# Designing a nanobody against an archaeal TusA family sulfurtransferase

Target, an archaeal sulfurtransferase of the TusA family: MSAGEGVGGGRGDRGGIPAGDYSVVAELDISGRSRKCVDSPLVSLTRAMSALRPGEAVLVRFDPERTPARAIRLMATKRGLGFAILSAGEVHSCLIYSPR

Starting nanobody, numbered sequentially: DVQLVESGGGLVQPGGSLRLSCAASGDISGLGPMGWYRQAPGKQRELVATITIDGITYYADSVKGRFTISRDNAKNTVYLQMNSLRPEDTAVYYCNAIDEPSEDDLEDYWGQGTLVTVSS

Co-folded model of the target and the binder:
Amino acid sequence: MSAGEGVGGGRGDRGGIPAGDYSVVAELDISGRSRKCVDSPLVSLTRAMSALRPGEAVLVRFDPERTPARAIRLMATKRGLGFAILSAGEVHSCLIYSPR
Amino acid sequence: DVQLVESGGGLVQPGGSLRLSCAASGDISGLGPMGWYRQAPGKQRELVATITIDGITYYADSVKGRFTISRDNAKNTVYLQMNSLRPEDTAVYYCNAIDEPSEDDLEDYWGQGTLVTVSS
Repeated sequence: MSAGEGVGGGRGDRGGIPAGDYSVVAELDISGRSRKCVDSPLVSLTRAMSALRPGEAVLVRFDPERTPARAIRLMATKRGLGFAILSAGEVHSCLIYSPR
Repeated sequence: DVQLVESGGGLVQPGGSLRLSCAASGDISGLGPMGWYRQAPGKQRELVATITIDGITYYADSVKGRFTISRDNAKNTVYLQMNSLRPEDTAVYYCNAIDEPSEDDLEDYWGQGTLVTVSS
């Protein structure tokens, strides 16, 4: 159980169900596949998450052998952000989004 | 094991529309996102659109505003409504689904593909 609290929709902000279309404002590739100019992938991810405004998202490509999806989800949920897997393969992708 | 069956491809003129369908069957209890990819001749397969079980959508920039992904969770079926089709949309379209029995144990499944040809 990742979070002990039940459905927290009691705040009443957005009707409880996330809107389906988020504005992707950044795309990060933290898979370690080529460029090493970005030498701190987790710092870059943290900065991108901190910059999100409600209704915005970041697309993240990652190598599950180097960065487990669970770790990314925990980073996102700790900051009140949503997390969704979009694709799987040798490199996975996910969407981290700020709920409206 | 999950089986994906696509339908709805065909030949259409530029500016036309098609609707693709993909039904999932088998052990679908852990099934999460479903989506569509496409591969044109001589090109790499690319993501077109994805929809999560909660209805969050993502679209490639090249199709945003023209294509709409939707999902019927009761039927475990995903749809792609393709409007304002262009010749550059010509490709084999593949249904994809990701089984998420746990966050660290993702399995992806693919359909056999359905050909969409946009030509006069």

None of these binders was made or tested; all structures and binding effects are computed predictions.

## CDR3 and the target's helix

The first candidate carried E103D and D108A in CDR3. Binder E103 had rested against target R70 and R73, forming a salt bridge with R73, while binder D108 grazed target A88. Predicted binding improved, and this became the current lead. D103 kept those contacts and added target A69; A108 still only grazed A88. The shorter acid may have fitted the helix better, although neither substitution was tried alone.

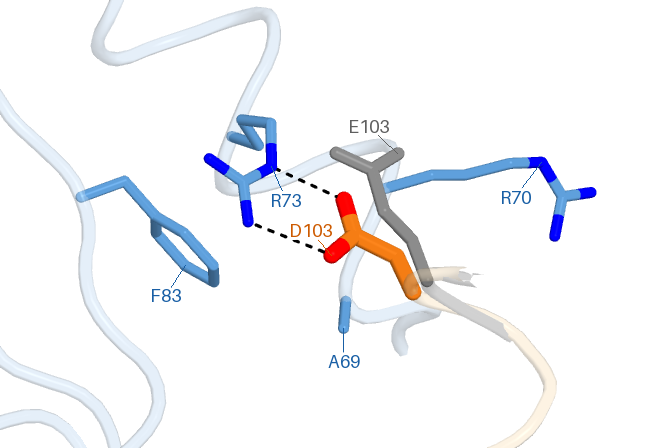
E103D beside target A69, R70 and R73, with the old side chain gray, the new one orange and target residues blue. Each close-up shows one of several predicted models, with close polar atoms joined by dashes; the text follows the consensus of the predictions, so the two can differ.

## Along the target's strands

T50L in CDR2 and I98F in CDR3 replaced residues lying against target L86 and target S87 and A88, respectively. The predicted hold loosened greatly. No reliable binding arrangement emerged, perhaps because the larger side chains crowded the strand.

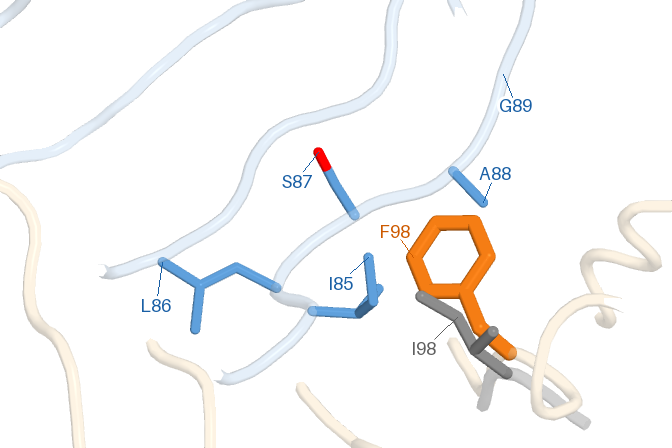
I98F beside target residues I85 through G89.

The next candidate combined T50V and Y58T. Both original CDR2 residues touched target L86, and the tyrosine also reached target V24 and L59. The pair was strongly unfavorable for predicted binding. Binder V50 retained L86, and binder P33 in CDR1 gained it, but T58 only brushed V24 and L86. A small polar residue at 58 may have offered too little nonpolar surface.

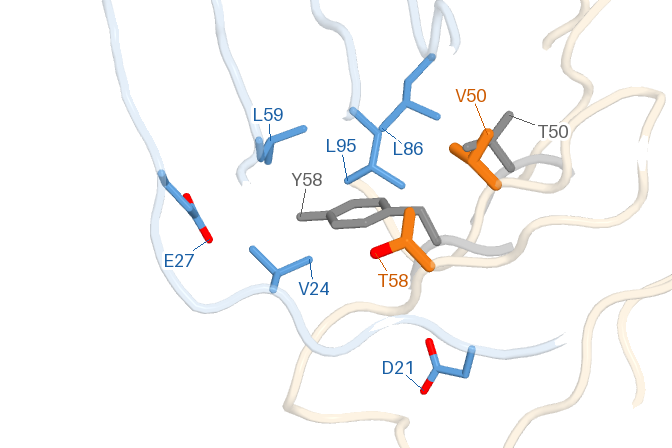
Y58T and T50V with target V24, L59 and L86.

T50I, D54G and A108D altered the binder's contact with target L86, a CDR2 residue without a steady partner, and a faint contact with target A88. Predicted binding was about level with the current lead, which was retained. The binder shifted, with its I50 and P33 both against L86. The substitutions may have mattered little or offset one another.

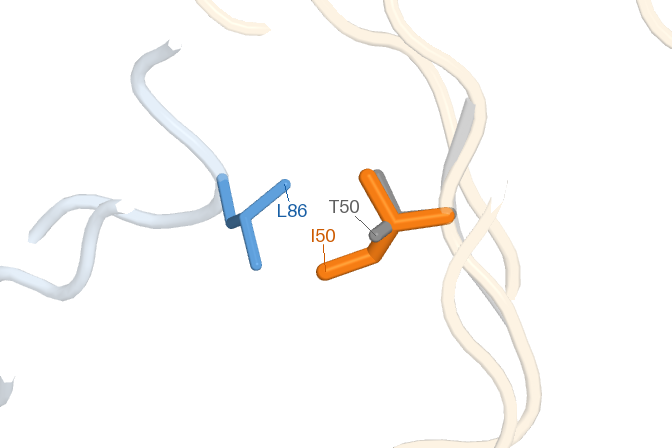
T50I beside target L86.

## Contacts around target G20, R70 and I85

T57D, E100R and D104K each changed a charge. Binder T57 had hydrogen-bonded to the backbone of target G20, binder E100 grazed target I85, and binder D104 formed a salt bridge with target R70. The modelled grip weakened sharply, and no dependable complex was found. Repulsion between the new lysine and R70 was one plausible cause.

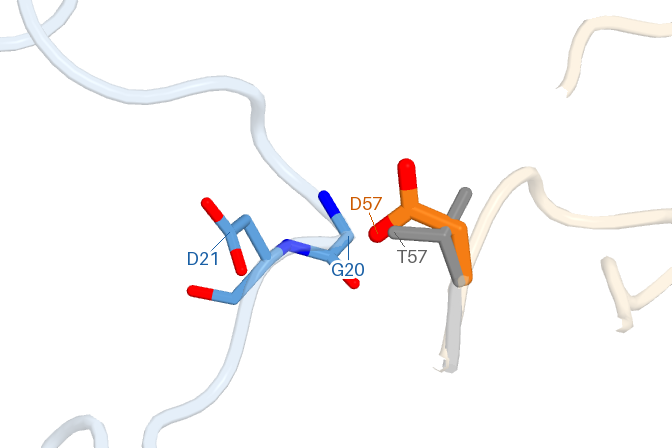
T57D near target G20 and D21.

T52R and T57S replaced two CDR2 threonines, the first skimming target A84 and I85 and the second bonded to target G20. They were highly unfavorable for computed binding. The binder's placement became uncertain, possibly because arginine needed more room than the site offered.

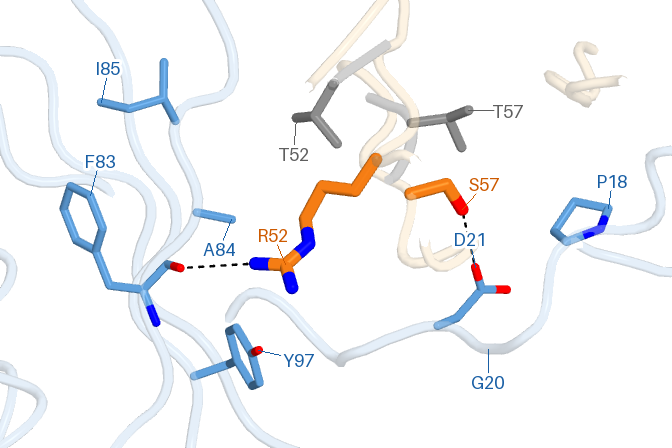
T57S and T52R with target G20, A84 and I85.

P33L, G55S and E100L spanned all three CDRs. Binder P33 had sat against target I85, while binder G55 and E100 lightly touched target G20 and I85, respectively. The prediction was a large regression from the current lead. With no trustworthy structure, contacts could not explain it, though losing proline and glycine may have reshaped the loops.

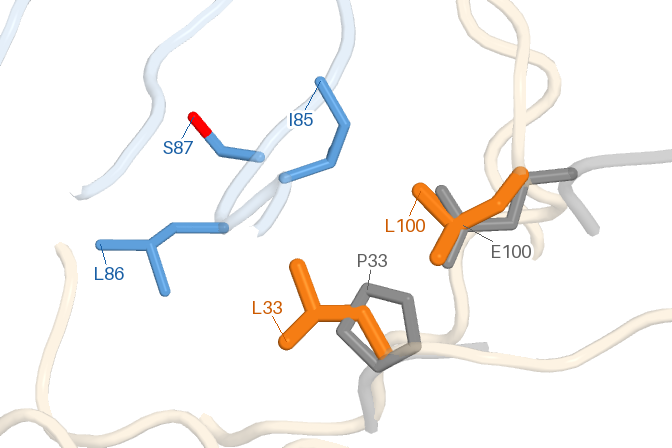
E100L and P33L near target I85, L86 and S87.

P33F and D104G exchanged that same proline and the acid paired with target R70. The expected hold became much looser. Again the complex was poorly defined; aromatic bulk, the missing charge or both could have been responsible.

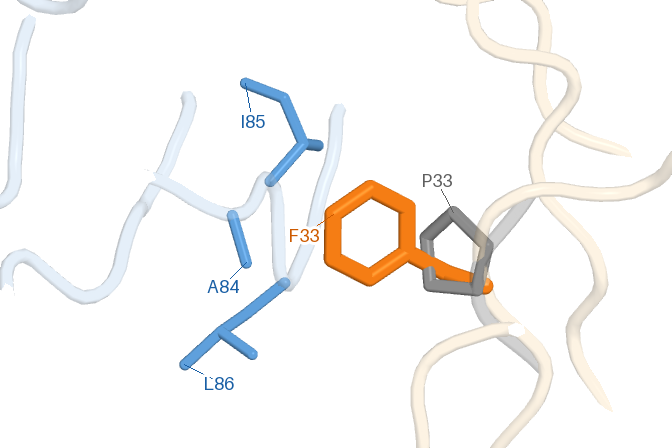
P33F near target A84, I85 and L86.

## The strand surface from target I85 to Y97

I98L and L106T came next. Binder I98 had contacted target S87 and A88, and binder L106 spanned target I85, A88 and H92. The combination was very unfavorable for predicted binding. L98 kept only S87, T106 kept only A88, and binder P33 lost I85. A new hydrogen bond from binder D104 to the backbone of target A69 apparently could not repay the lost packing.

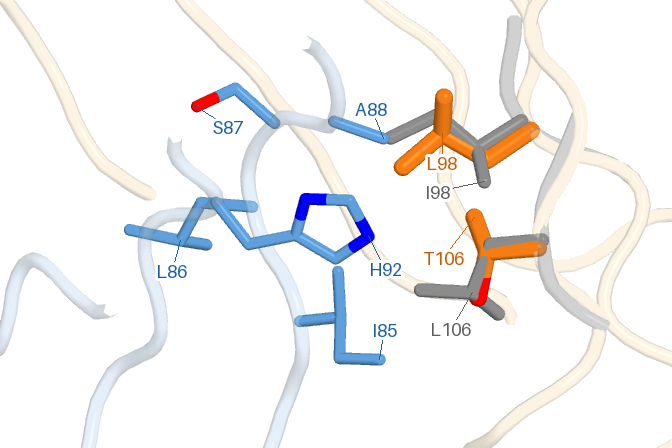
I98L and L106T with target I85, S87, A88 and H92.

Y58L, I98V and L106I changed the same two CDR3 residues, along with the tyrosine lying on target V24, L59 and L86. Computed binding improved, making this the current lead. In a shifted arrangement, binder V98 held target S87 and A88, binder I106 held target I85 and H92, and binder L58 merely brushed V24 and L86. Binder P33, E100 and A108 gained packing against target L86, I85 and A88, respectively, while binder T50 and D104 lost theirs. Nonpolar, beta-branched residues at 98 and 106 may have seated the binder better, but their effect could not be separated from that of Y58L.

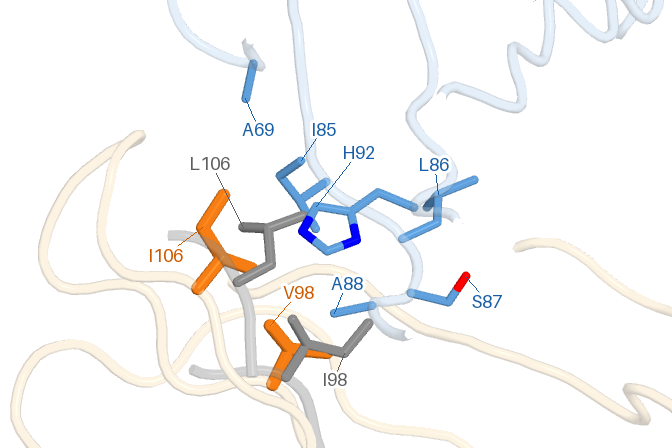
I98V and L106I with target I85, S87, A88 and H92.

T52S and I56L altered CDR2, where T52 skimmed target A84, I85 and L86, and I56 leaned on target I17 and Y97. The predicted grip slackened greatly. The binder moved: its S52 had no steady partner, its L56 met target Y22 and Y97, its T50 regained L86, and its V98 lost target A88. Removing two beta-branched residues may have unsettled the loop.

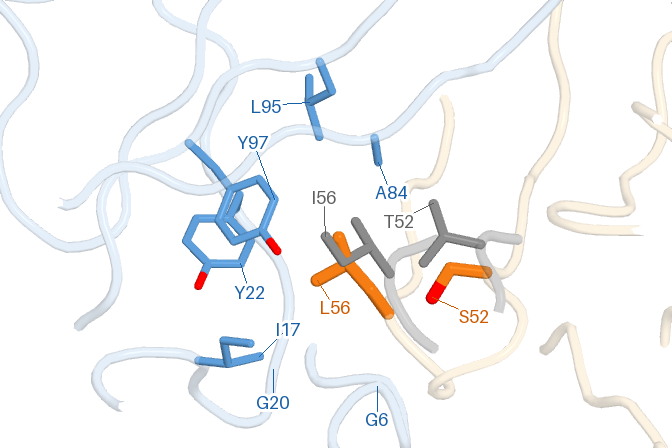
I56L and T52S with target I17, Y22, A84 and Y97.

D54W and E100F replaced two binder acids, one grazing target G9 and I17 and the other resting on target I85. They were strongly unfavorable for modelled binding. No reliable placement was obtained, suggesting that at least one large ring was hard to accommodate.

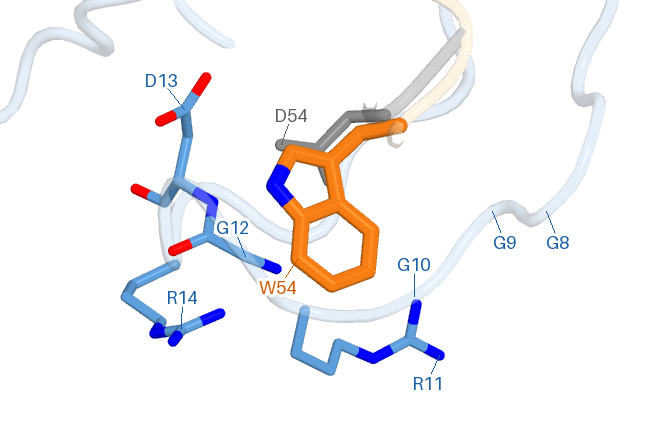
D54W beside target residues G8 through R14.

## CDR2 and the contact with target R73

T50V and D103E changed a threonine faintly touching target L86 and the aspartate set against target A69, R70 and R73. Predicted binding fell far below that of the current lead. The binder shifted and V50 met L86, but E103 touched only R70, losing the R73 salt bridge. Glutamate had formed that bridge in the starting design, so its extra length probably suited this arrangement less well.

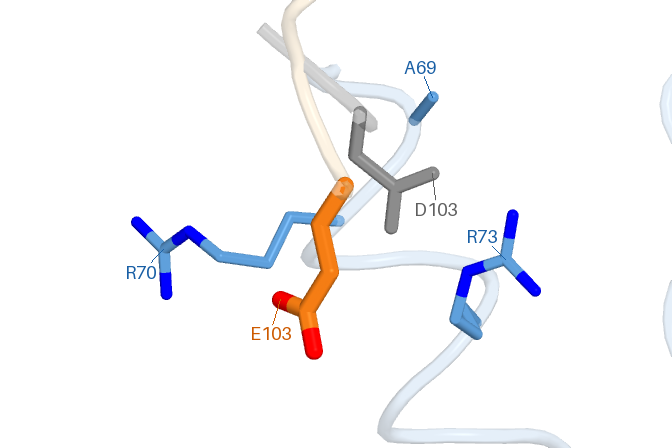
D103E with target A69, R70 and R73.

D54N, D103G and A108D affected the binder's light touch on target G9 and I17, its bridge to target R73 and its packing against target A88. The computed hold loosened greatly. After a shift, N54 grazed target Y97, G103 scarcely reached the helix, and D108 kept A88 while binder V98 lost it. Binder E100 now paired with R73, apparently an inadequate replacement for D103.

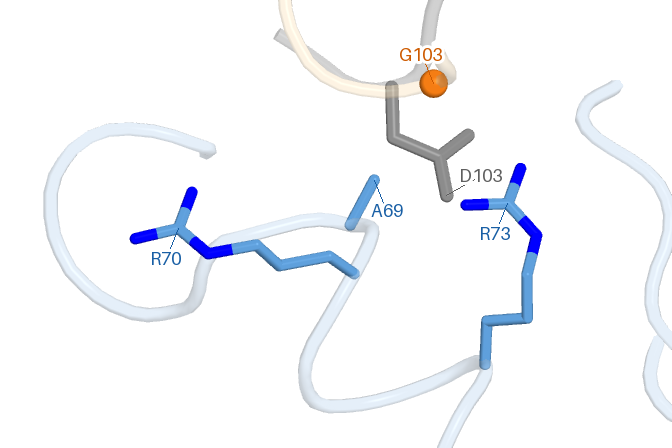
D103G with target A69, R70 and R73.

I56V, D103N and A108V replaced residues contacting the target at I17 and Y97, the helix, and A88, respectively. The set was unfavorable for predicted binding. V56 only brushed target I17 and L86, N103 touched target R73 without a salt bridge, and V108 kept A88. The repositioned binder gained hydrogen bonds to the backbone of L86 and A88 but lost packing on target S87 and H92. The missing charge and thinner packing probably outweighed the gains.

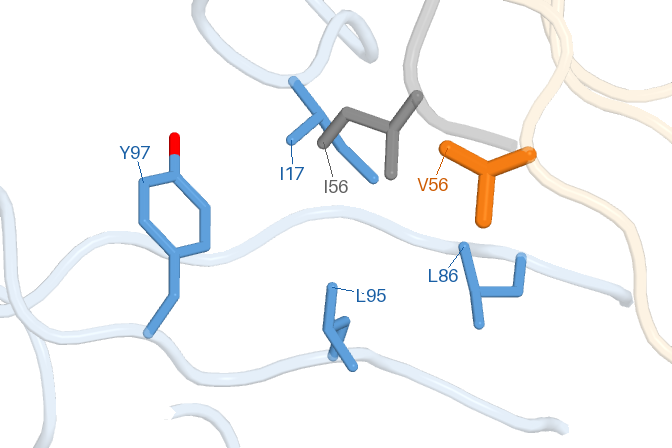
I56V with target I17, L86 and Y97.

T50I and D54G were then paired, where T50 lightly touched target L86 and D54 skimmed target G9 and I17. Predicted binding improved, and the candidate became the current lead. The binder shifted, with I50 against L86 and G54 lacking a steady partner. Isoleucine may have covered L86 better, or glycine may have relaxed the loop. The pair had made little difference alongside A108D in an earlier lead, so context seemed to matter.

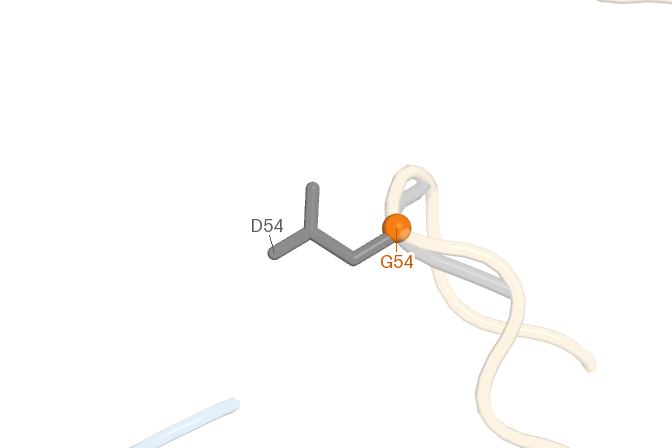
D54G, with no target residue close enough to be drawn.

Y59T and D103W replaced a tyrosine whose backbone hydrogen-bonded to that of target S2, and the aspartate paired with target R73. The modelled hold weakened sharply. T59 had no stable contact, and W103 touched only R73, without a salt bridge. As the binder moved, its T57 gained a backbone hydrogen bond to target G20, but its V98 and E100 lost target A88 and I85, respectively. Losing the charge pair likely contributed.

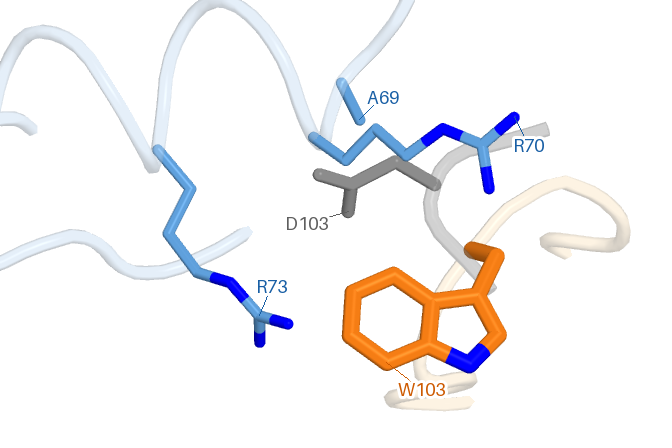
D103W with target A69, R70 and R73.

## The whole interface

The best design carried T50I, D54G, Y58L, I98V, E103D, L106I and D108A. It was predicted to bind far better than the starting nanobody, through a confidently modelled interface.

Final sequence: DVQLVESGGGLVQPGGSLRLSCAASGDISGLGPMGWYRQAPGKQRELVAIITIGGITLYADSVKGRFTISRDNAKNTVYLQMNSLRPEDTAVYYCNAVDEPSDDDIEAYWGQGTLVTVSS

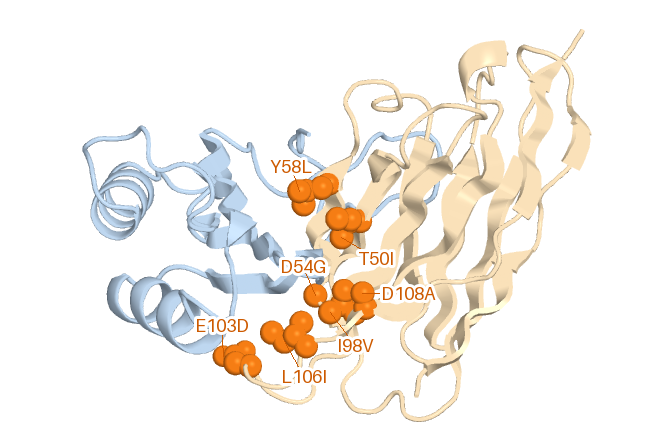
The final complex, with the target pale blue, the binder pale orange and side chains differing from the start as orange spheres.

At the target's helix, the predictions favored short acids: binder D103 paired with target R73, and binder D104 with target R70. Along target I85 through A88 and H92, they favored compact nonpolar side chains, namely binder P33, I50, V98, I106 and A108, with binder E100 also resting on I85. Binder I56 covered target Y22 and Y97. At the target's N terminus, binder L47 and L58 supplied nonpolar packing, while binder D61 and the backbone of binder Y59 hydrogen-bonded to target S2.

The predictions disfavored candidates that replaced the binder's aspartates at 103 or 104, placed aromatic rings at 33, 54, 98 or 100, or put threonine at 58 or 106. Even leucine in place of isoleucine appeared in poor candidates, suggesting that shape mattered alongside hydrophobicity. Because substitutions always came in groups, these preferences for individual positions remained inferences.